A surface rich in lysine, glutamate and glutamine is an awkward place to bind. Its polar groups are well solvated, and a binder must compensate for the water it displaces, with only scattered nonpolar side chains to grip. This is the problem posed by a patch of helix, strand and loop on the bacterial very short patch repair endonuclease.

The target sequence: MADVHSVETRSYNMSQIKGKNTKPEMLVRKFLHANGFRYRLHVKDMPGRPDIILPKYKTVIFINGCFWHGHEGCKYYVIPKTRTDWWRQKINSNINNDRKACQKLTENQWNVIVIWECELRKDKLENTLKELLVKLGKT

The starting binder, a 116-residue nanobody: EVQLVESGGGLVQAGGSLRLFCAASGFTVRYFQIAWLRQAPGKRREWVALINSNGILVYADSVKDRFTISRDNAKNTVSLQMNSLKPEDTAIYFCARPGKLGRYLWGQGTQVTVSS

This is the structural model for those sequences.
């Protein structure tokens, strides 16, 4: 079994990649690649259009923006005071779509992993990626 | 060893309530999608409710608004509160998590019998 510390070191080095040019999805994909996972993108007809699909593990990963997907209790989820009802309805619609997608994927026996973007920030990144390995059964 | 043990089943009259428990050992429930499934006599095993690792709850239409799934991370358990039970809820109930290569791991199940 690969040493967890080796994985943490590799993940830490990836966090030194240039600032705003690195999307949260790219951080996760690079980590998966570095740890030997094969994944697919842009699979047609997948409920909710997951960001990452791991067919060998029957697992999909959603990387959700905290505001847009309504991350409850998160400091990055604050409904604007302008057009508040409109924003609330829009975000609630996204939350409902997320729930429906999760239901459809579960009915087809997919494991669904959600990673919030705040969990990929520098101070949480290492732990989030370590937990991802546990969720995939690699520890 | 990774194990799931269901408990809390029994005989209950229609309209009654029952709470099932799923005790996990060898892994932490917080990191996994945990589902309840059931199998009635002569029928295929069907999905009932789930909680994913981020706390999203999803229910089958047949149990929506009557059943509530919850997770206790401190006790490493998942429970299923079943209210307004009907005879068609009679089944063996299993809790399950994803295992290796997309296969589910589940326990021996617990019998729920709802009498009219």
């Amino acid at each position: 079994m690969a040493d967890v510390h080796s994985v943490e070191t590799r993940s830490y080095n990836m966090s030194q990649i240039k600032g705003k040019n690195t999307k949260p999805e790219m951080l996760v994909r690079k980590f998966l690649h570095a740890n030997g996972f094969r994944y697919r993108l842009h699979v047609k007809d997948m409920p909710g259009r997951p960001d990452i699909i791991l067919p060998k593990y029957k697992t999909v990963i959603f990387i959700n923006g905290c505001f847009w997907h309504g991350h409850e209790g998160c400091k990055y989820y604050v409904i604007p005071k302008t057009r508040t009802d409109w924003w609330r309805q829009k975000i609630n619609s996204n939350i409902n779509n997320d729930r429906k997608a999760c239901q459809k994927l579960t009915e087809n026996q997919w494991n669904v992993i959600v990673i919030w973007e705040c969990e990929l920030r520098k101070d949480k990144l290492e732990n989030t990626l370590k937990e991802l390995l546990v969720k995939l059964g690699k520890t | 060893e990774v194990q799931l043990v269901e408990s809390g089943g029994g005989l209950v009259q229609a309209g009654g309530s029952l709470r099932l428990f799923c005790a996990a050992s060898g892994f932490t429930v917080r990191y996994f999608q945990i589902a309840w499934l059931r199998q009635a006599p002569g029928k295929r095993r069907e999905w009932v409710a789930l909680i994913n690792s981020n706390g999203i709850l999803v229910y089958a239409d047949s149990v929506k608004d009557r059943f509530t799934i919850s997770r206790d991370n401190a006790k490493n358990t998942v429970s299923l509160q079943m209210n307004s039970l009907k005879p068609e809820d009679t089944a063996i109930y299993f809790c399950a998590r994803p295992g290796k290569l997309g296969r589910y791991l589940w326990g021996q199940g617990t019998q729920v019998t709802v009498s009219s």

All structures and binding outcomes here are computational estimates, and none has been measured. Each round edits the template, meaning the best design so far, beginning with a nanobody that has no reliable predicted placement on the target. Numbering runs sequentially along each chain, not by an antibody scheme. Residues belong to the binder unless marked as the target's, and CDR1 to CDR3 are its variable loops.

## Round 1: Y31W and Q33H

With Y31W and Q33H in CDR1, predicted binding is weaker. One edit enlarges an aromatic ring and the other replaces an amide with imidazole. Neither design docks convincingly, so contacts cannot explain the difference. The starting design remains the template.

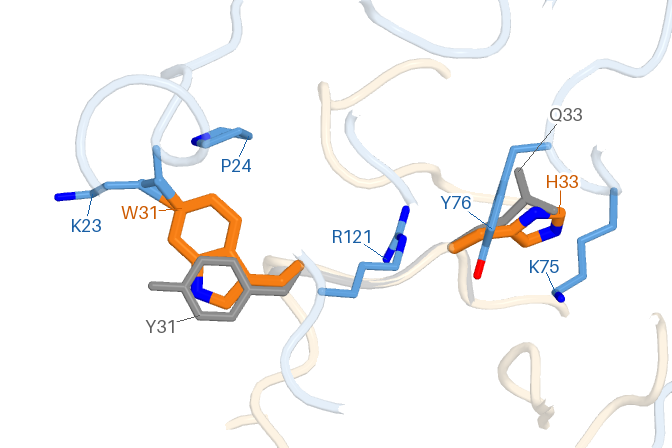
Y31W and Q33H, with the old binder laid onto the new pose, old side chains gray, new ones orange, and target K23, P24, K75, Y76 and R121 blue. Only one of the repeated predictions is pictured each time, with dashes for its possible hydrogen bonds; a bond that most other predictions lack is treated as absent in the text.

## Round 2: Y31L and P98S

Pairing Y31L in CDR1 with P98S in CDR3 is expected to help, and both enter the template. A defined pose appears, with L31 against target E131, V134 and K135, and S98 against target N111. Leucine plausibly suits a valine flanked by the carbon stems of charged side chains, although this round cannot divide the credit between the edits.

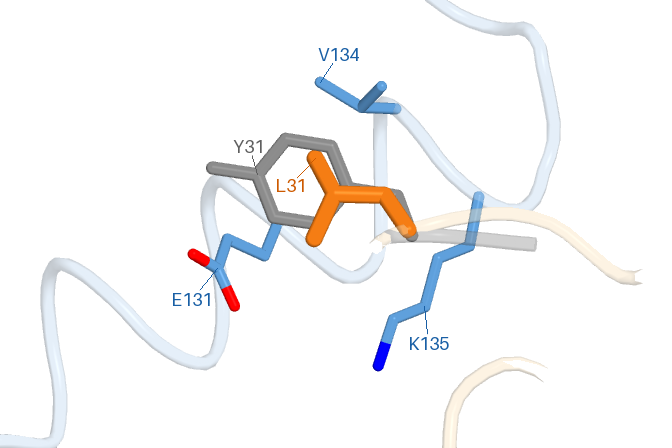
Y31L beside target E131, V134 and K135.

## Round 3: F32M and L101G

F32M in CDR1 and L101G in CDR3 make predicted binding stronger, and both are kept. F32 lies against target V134, whereas flexible M32 meets target K135. Glycine gives up leucine's packing against target K56 and only grazes target K56 and Y57, while binder Y104 gains contact with target Q109. Shedding bulk may let the loops settle more comfortably.

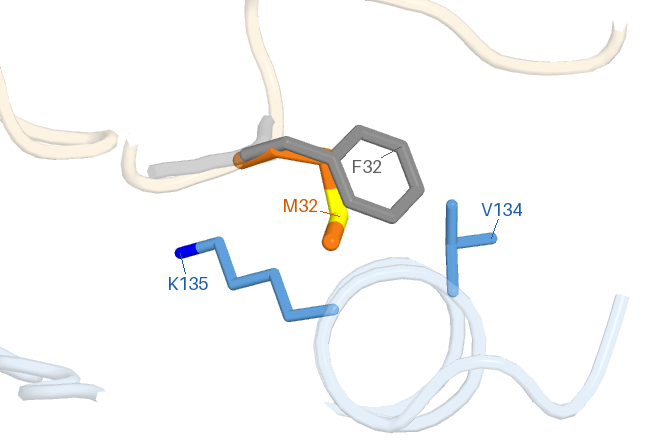
F32M with target V134 and K135.

## Round 4: S98P

S98P restores the original proline, and predicted binding is stronger, so the template takes it. Both residues rest against target N111, and the contact of Y104 with target Q109 disappears, so the contacts offer no clear explanation. Proline may usefully stiffen CDR3. The result also hints that Y31L is the useful part of round 2.

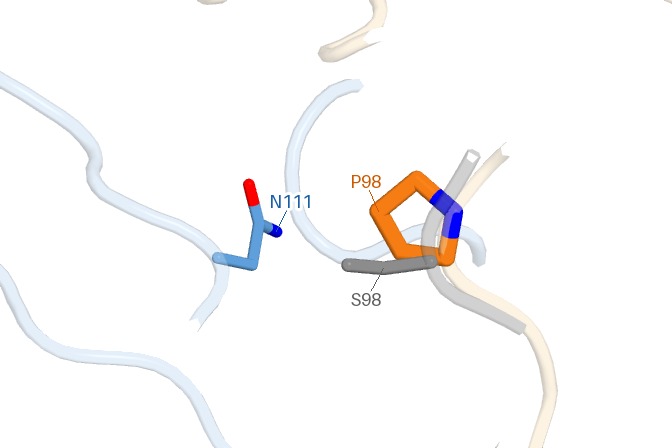
S98P next to target N111.

## Round 5: L50I, N52S and K100S

Together, L50I and N52S in CDR2 and K100S in CDR3 are expected to help greatly, and all are carried forward. I50 keeps leucine's packing against target T106. Position 52 shifts its light contact from target C102 and V112 to target C102 and T106, and N54 loses its packing against target V114.

Where K100 has no stable partner, S100 forms a backbone-to-backbone hydrogen bond with target G137. Removing a long, positive side chain near a lysine-rich surface may let the main chain approach, but no edit is isolated here.

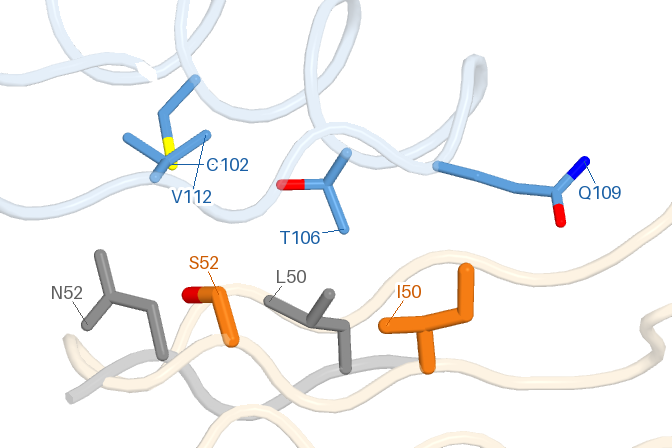
L50I and N52S with target C102, T106, Q109 and V112.

## Round 6: G99F

G99F in CDR3 leaves predicted binding about the same, and the template stands. Glycine brushes target L136 and G137, and phenylalanine only brushes the latter. The large ring apparently finds little surface to bury itself against.

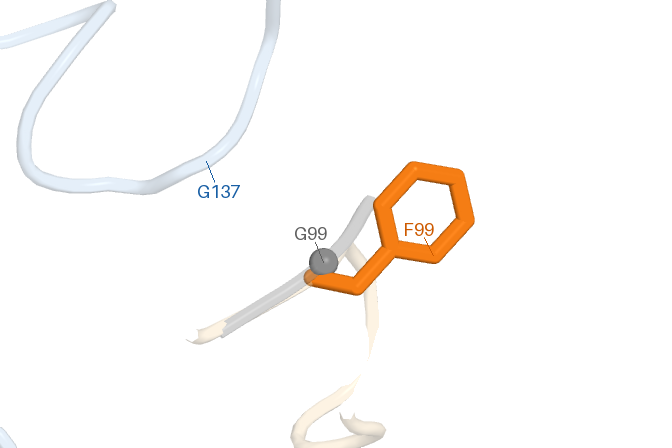
G99F near target G137.

## Round 7: G102N

G102N in CDR3 is expected to hurt and is not kept. Glycine's faint contact with target K56 and Y57 gives way to a main-chain hydrogen bond with target K56. That bond does not explain the loss, which may reflect the cost of restricting the loop or desolvating an amide.

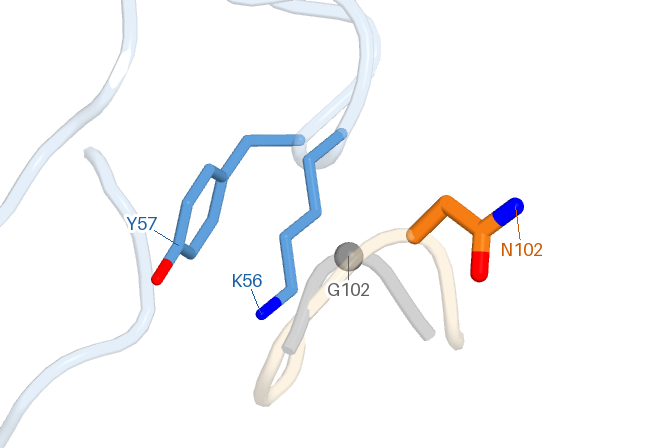
G102N beside target K56 and Y57.

## Round 8: I56V and G99F

Predicted binding is essentially unchanged by I56V in CDR2 combined with G99F, so neither is adopted. Valine, one carbon smaller, keeps contact with target C102 and Q103 but no longer reaches target R99, which suggests that this contact is dispensable. F99, like glycine, only skims target L136 and G137.

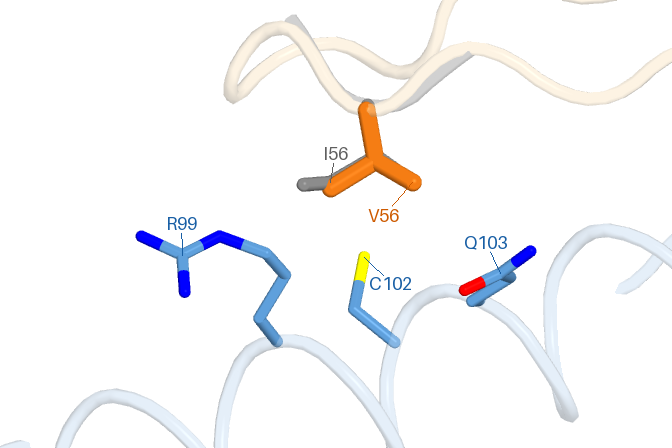
I56V with target R99, C102 and Q103.

## Round 9: G102D

With G102D, predicted binding is weaker, and the template keeps its glycine. Aspartate replaces the light contacts with the same backbone bond to target K56 that asparagine makes. Even a negative charge beside a lysine seems insufficient to repay the loss of glycine in this template.

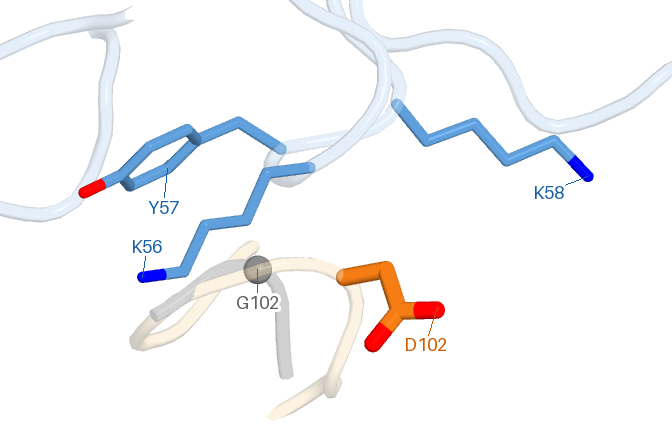
G102D near target K56, Y57 and K58.

## Round 10: L31F

L31F is expected to make little difference and is set aside. Leucine fits against target E131, V134 and K135, while phenylalanine only grazes the lysine, and binder R30 loses its salt bridge to target E131. The contacts do not explain why these losses cost so little.

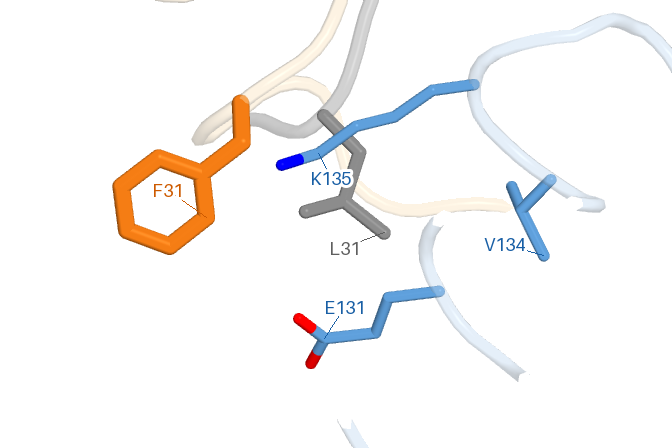
L31F with target E131, V134 and K135.

## Round 11: F27T

F27T in CDR1 leaves predicted binding roughly level, and the template is unchanged. F27 has no consistent target contact, and threonine just reaches target V134. The position seems peripheral to the interface.

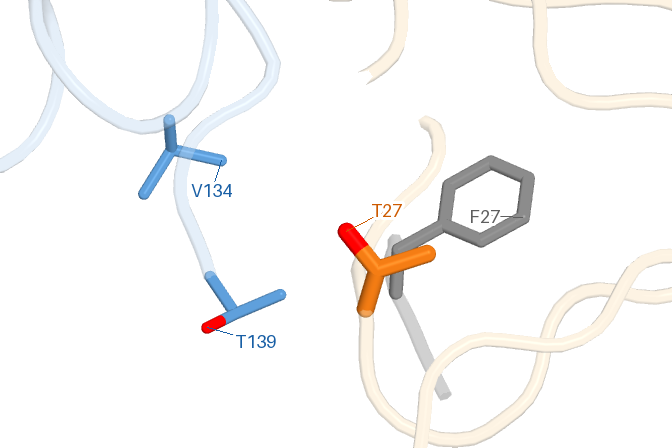
F27T near target V134 and T139.

## Round 12: R30F and N54D

R30F in CDR1 with N54D in CDR2 is expected to hurt, and both are dropped. Phenylalanine forfeits the salt bridge to target E131 and finds no stable partner. D54 trades light contacts with target C102, V112 and V114 for closer packing on the last, while P98 loses its contact with target N111. Either the lost ion pair or a carboxylate pressed against valine could contribute.

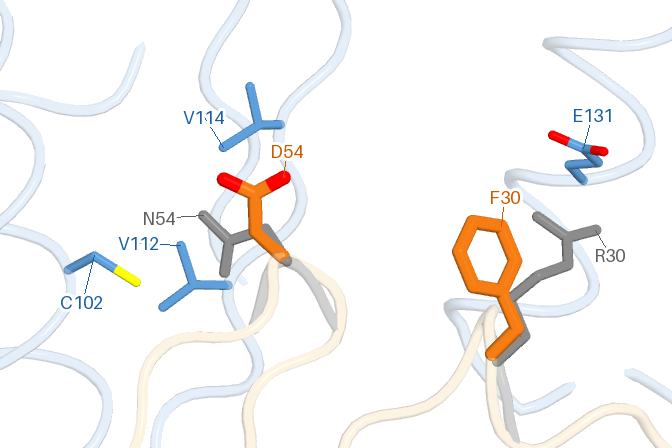
R30F and N54D with target C102, V112, V114 and E131.

## Round 13: L31Y

After L31Y, predicted binding is about the same, so leucine stays. Like phenylalanine, tyrosine keeps only a slight contact with target K135, and the bridge from R30 to target E131 breaks. M32 now packs against target K135 and R97 hydrogen bonds to the backbone of target V134, which may compensate.

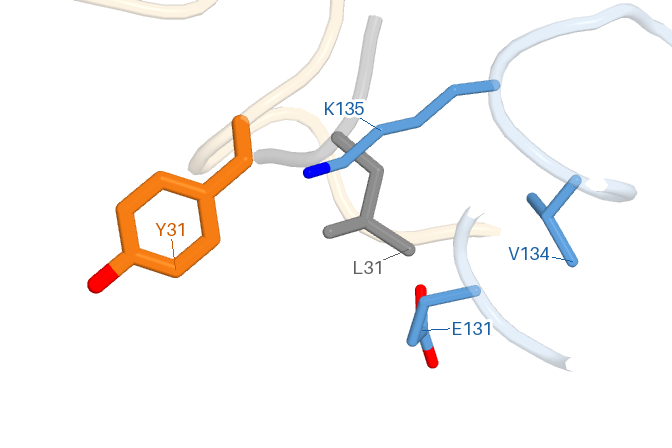
L31Y beside target E131, V134 and K135.

## Round 14: T28P, G99F and G102N

Combining T28P in CDR1 with G99F and G102N makes predicted binding stronger and gives a new template. Position 28 has no stable target contact before or after. F99 brushes target G137, N102 again bonds through its backbone to target K56, and N54 regains packing against target V114.

On the same template, G99F alone is neutral and G102N alone is expected to hurt. Proline may preorganize CDR1, or the two glycine replacements may cooperate. Without T28P alone, these explanations cannot be separated.

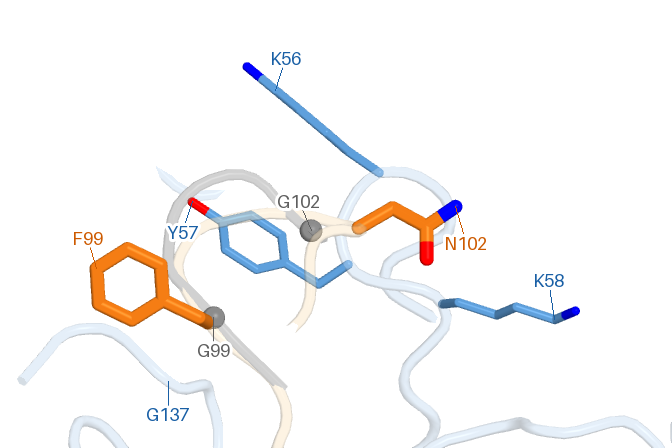
G99F and G102N with target K56, Y57, K58 and G137.

## Round 15: S52I, S53P and R97H

Predicted binding is far weaker with S52I and S53P in CDR2 and R97H in CDR3, and none is retained. In the template, S52 lightly touches target C102 and T106, while S53 and R97 hydrogen bond to the backbones of target V112 and T139, respectively. The variant has no reliable placement. Added bulk at 52, proline's lack of a hydrogen bond donor and histidine's shorter reach are all possible causes.

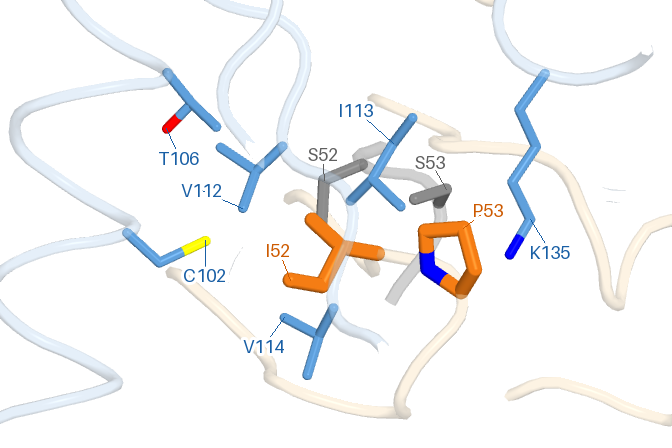
S52I and S53P with target C102, T106, V112, I113, V114 and K135.

## Round 16: I56T and P98S

I56T with P98S is expected to hurt badly, so the template holds. T56 still lies against target C102 and Q103, but S98 loses proline's contact with target N111. The hydrogen bonds from R97 to target T139 and from S100 to target G137 vanish, as does the packing of W47 against target Q109, although G101 gains a backbone bond to target K56. A looser CDR3 would agree with round 4, but threonine's polarity may also matter.

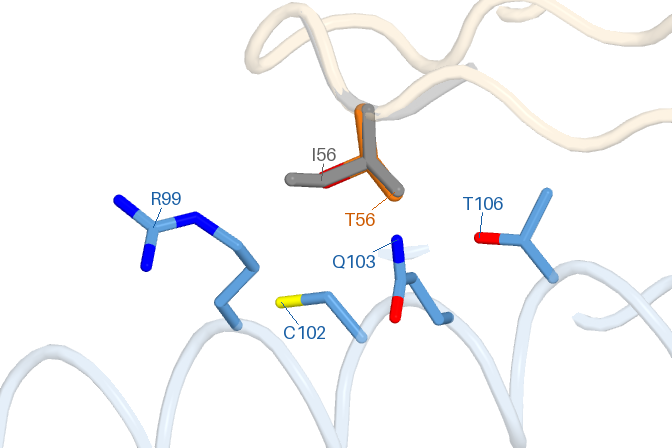
I56T near target R99, C102, Q103 and T106.

## Round 17: M32Y, I56H and G101M

M32Y, I56H and G101M, one in each CDR, make predicted binding much weaker and are discarded. In the template, M32 meets target V134, I56 meets target C102 and Q103, and G101 skims target K56 and Y57. The variant cannot be placed with confidence, so crowding by the larger side chains is only a guess.

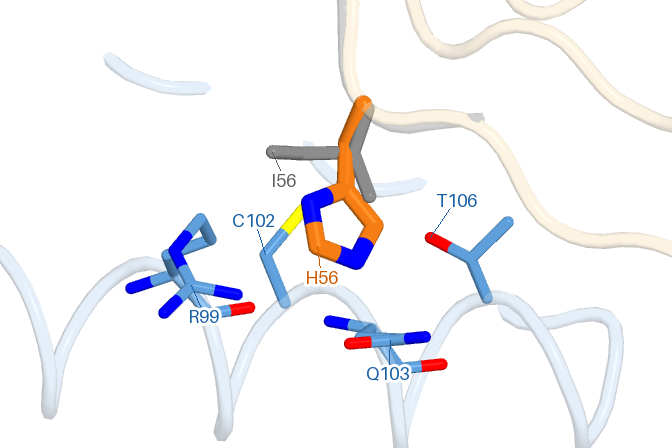
I56H with target R99, C102, Q103 and T106, the variant laid onto the earlier design's pose.

## The resulting design

The best design is the round 14 template: EVQLVESGGGLVQAGGSLRLFCAASGFPVRLMQIAWLRQAPGKRREWVAIISSNGILVYADSVKDRFTISRDNAKNTVSLQMNSLKPEDTAIYFCARPFSGNRYLWGQGTQVTVSS

It carries T28P, Y31L, F32M, L50I, N52S, G99F, K100S, L101G and G102N. Its interface is modelled with confidence, and its predicted binding is far stronger than that of the starting nanobody.

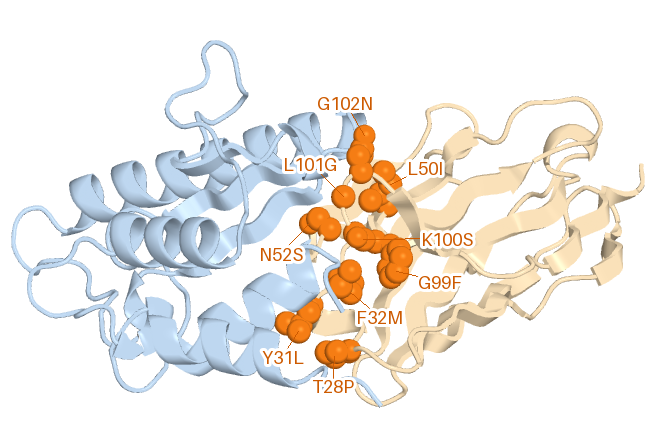
The whole final complex, with the target pale blue, the binder pale orange and side chains that differ from the start as orange spheres.

## What this target wants

The predictions favor moderately sized nonpolar side chains against the target's helices. L31 and M32 cover the patch around target V134, beside the salt bridge from R30 to target E131, while I50, I56 and V58 cover target C102, Q103, T106 and E107. Phenylalanine or tyrosine at 31 and valine at 56 appear tolerated, without gain. Framework W47 adds packing against target Q109, and N54 against target V114.

The modelled hydrogen bonds go to the target's backbone. Polar Q33, S53 and R97 reach target W110, V112 and T139, respectively, and the main chains of S100 and N102 pair with target G137 and K56. Proline is preferred to serine at 98, against target N111, while N102 is favored only in the company of P28 and F99.

The predictions argue against replacing G102 alone with asparagine or aspartate. They also disfavor combinations that add bulk at 52 or 101, remove the donors at 53 and 97, put polar groups at 56, or exchange R30 for an aromatic while making 54 acidic, although the share of each edit remains unresolved.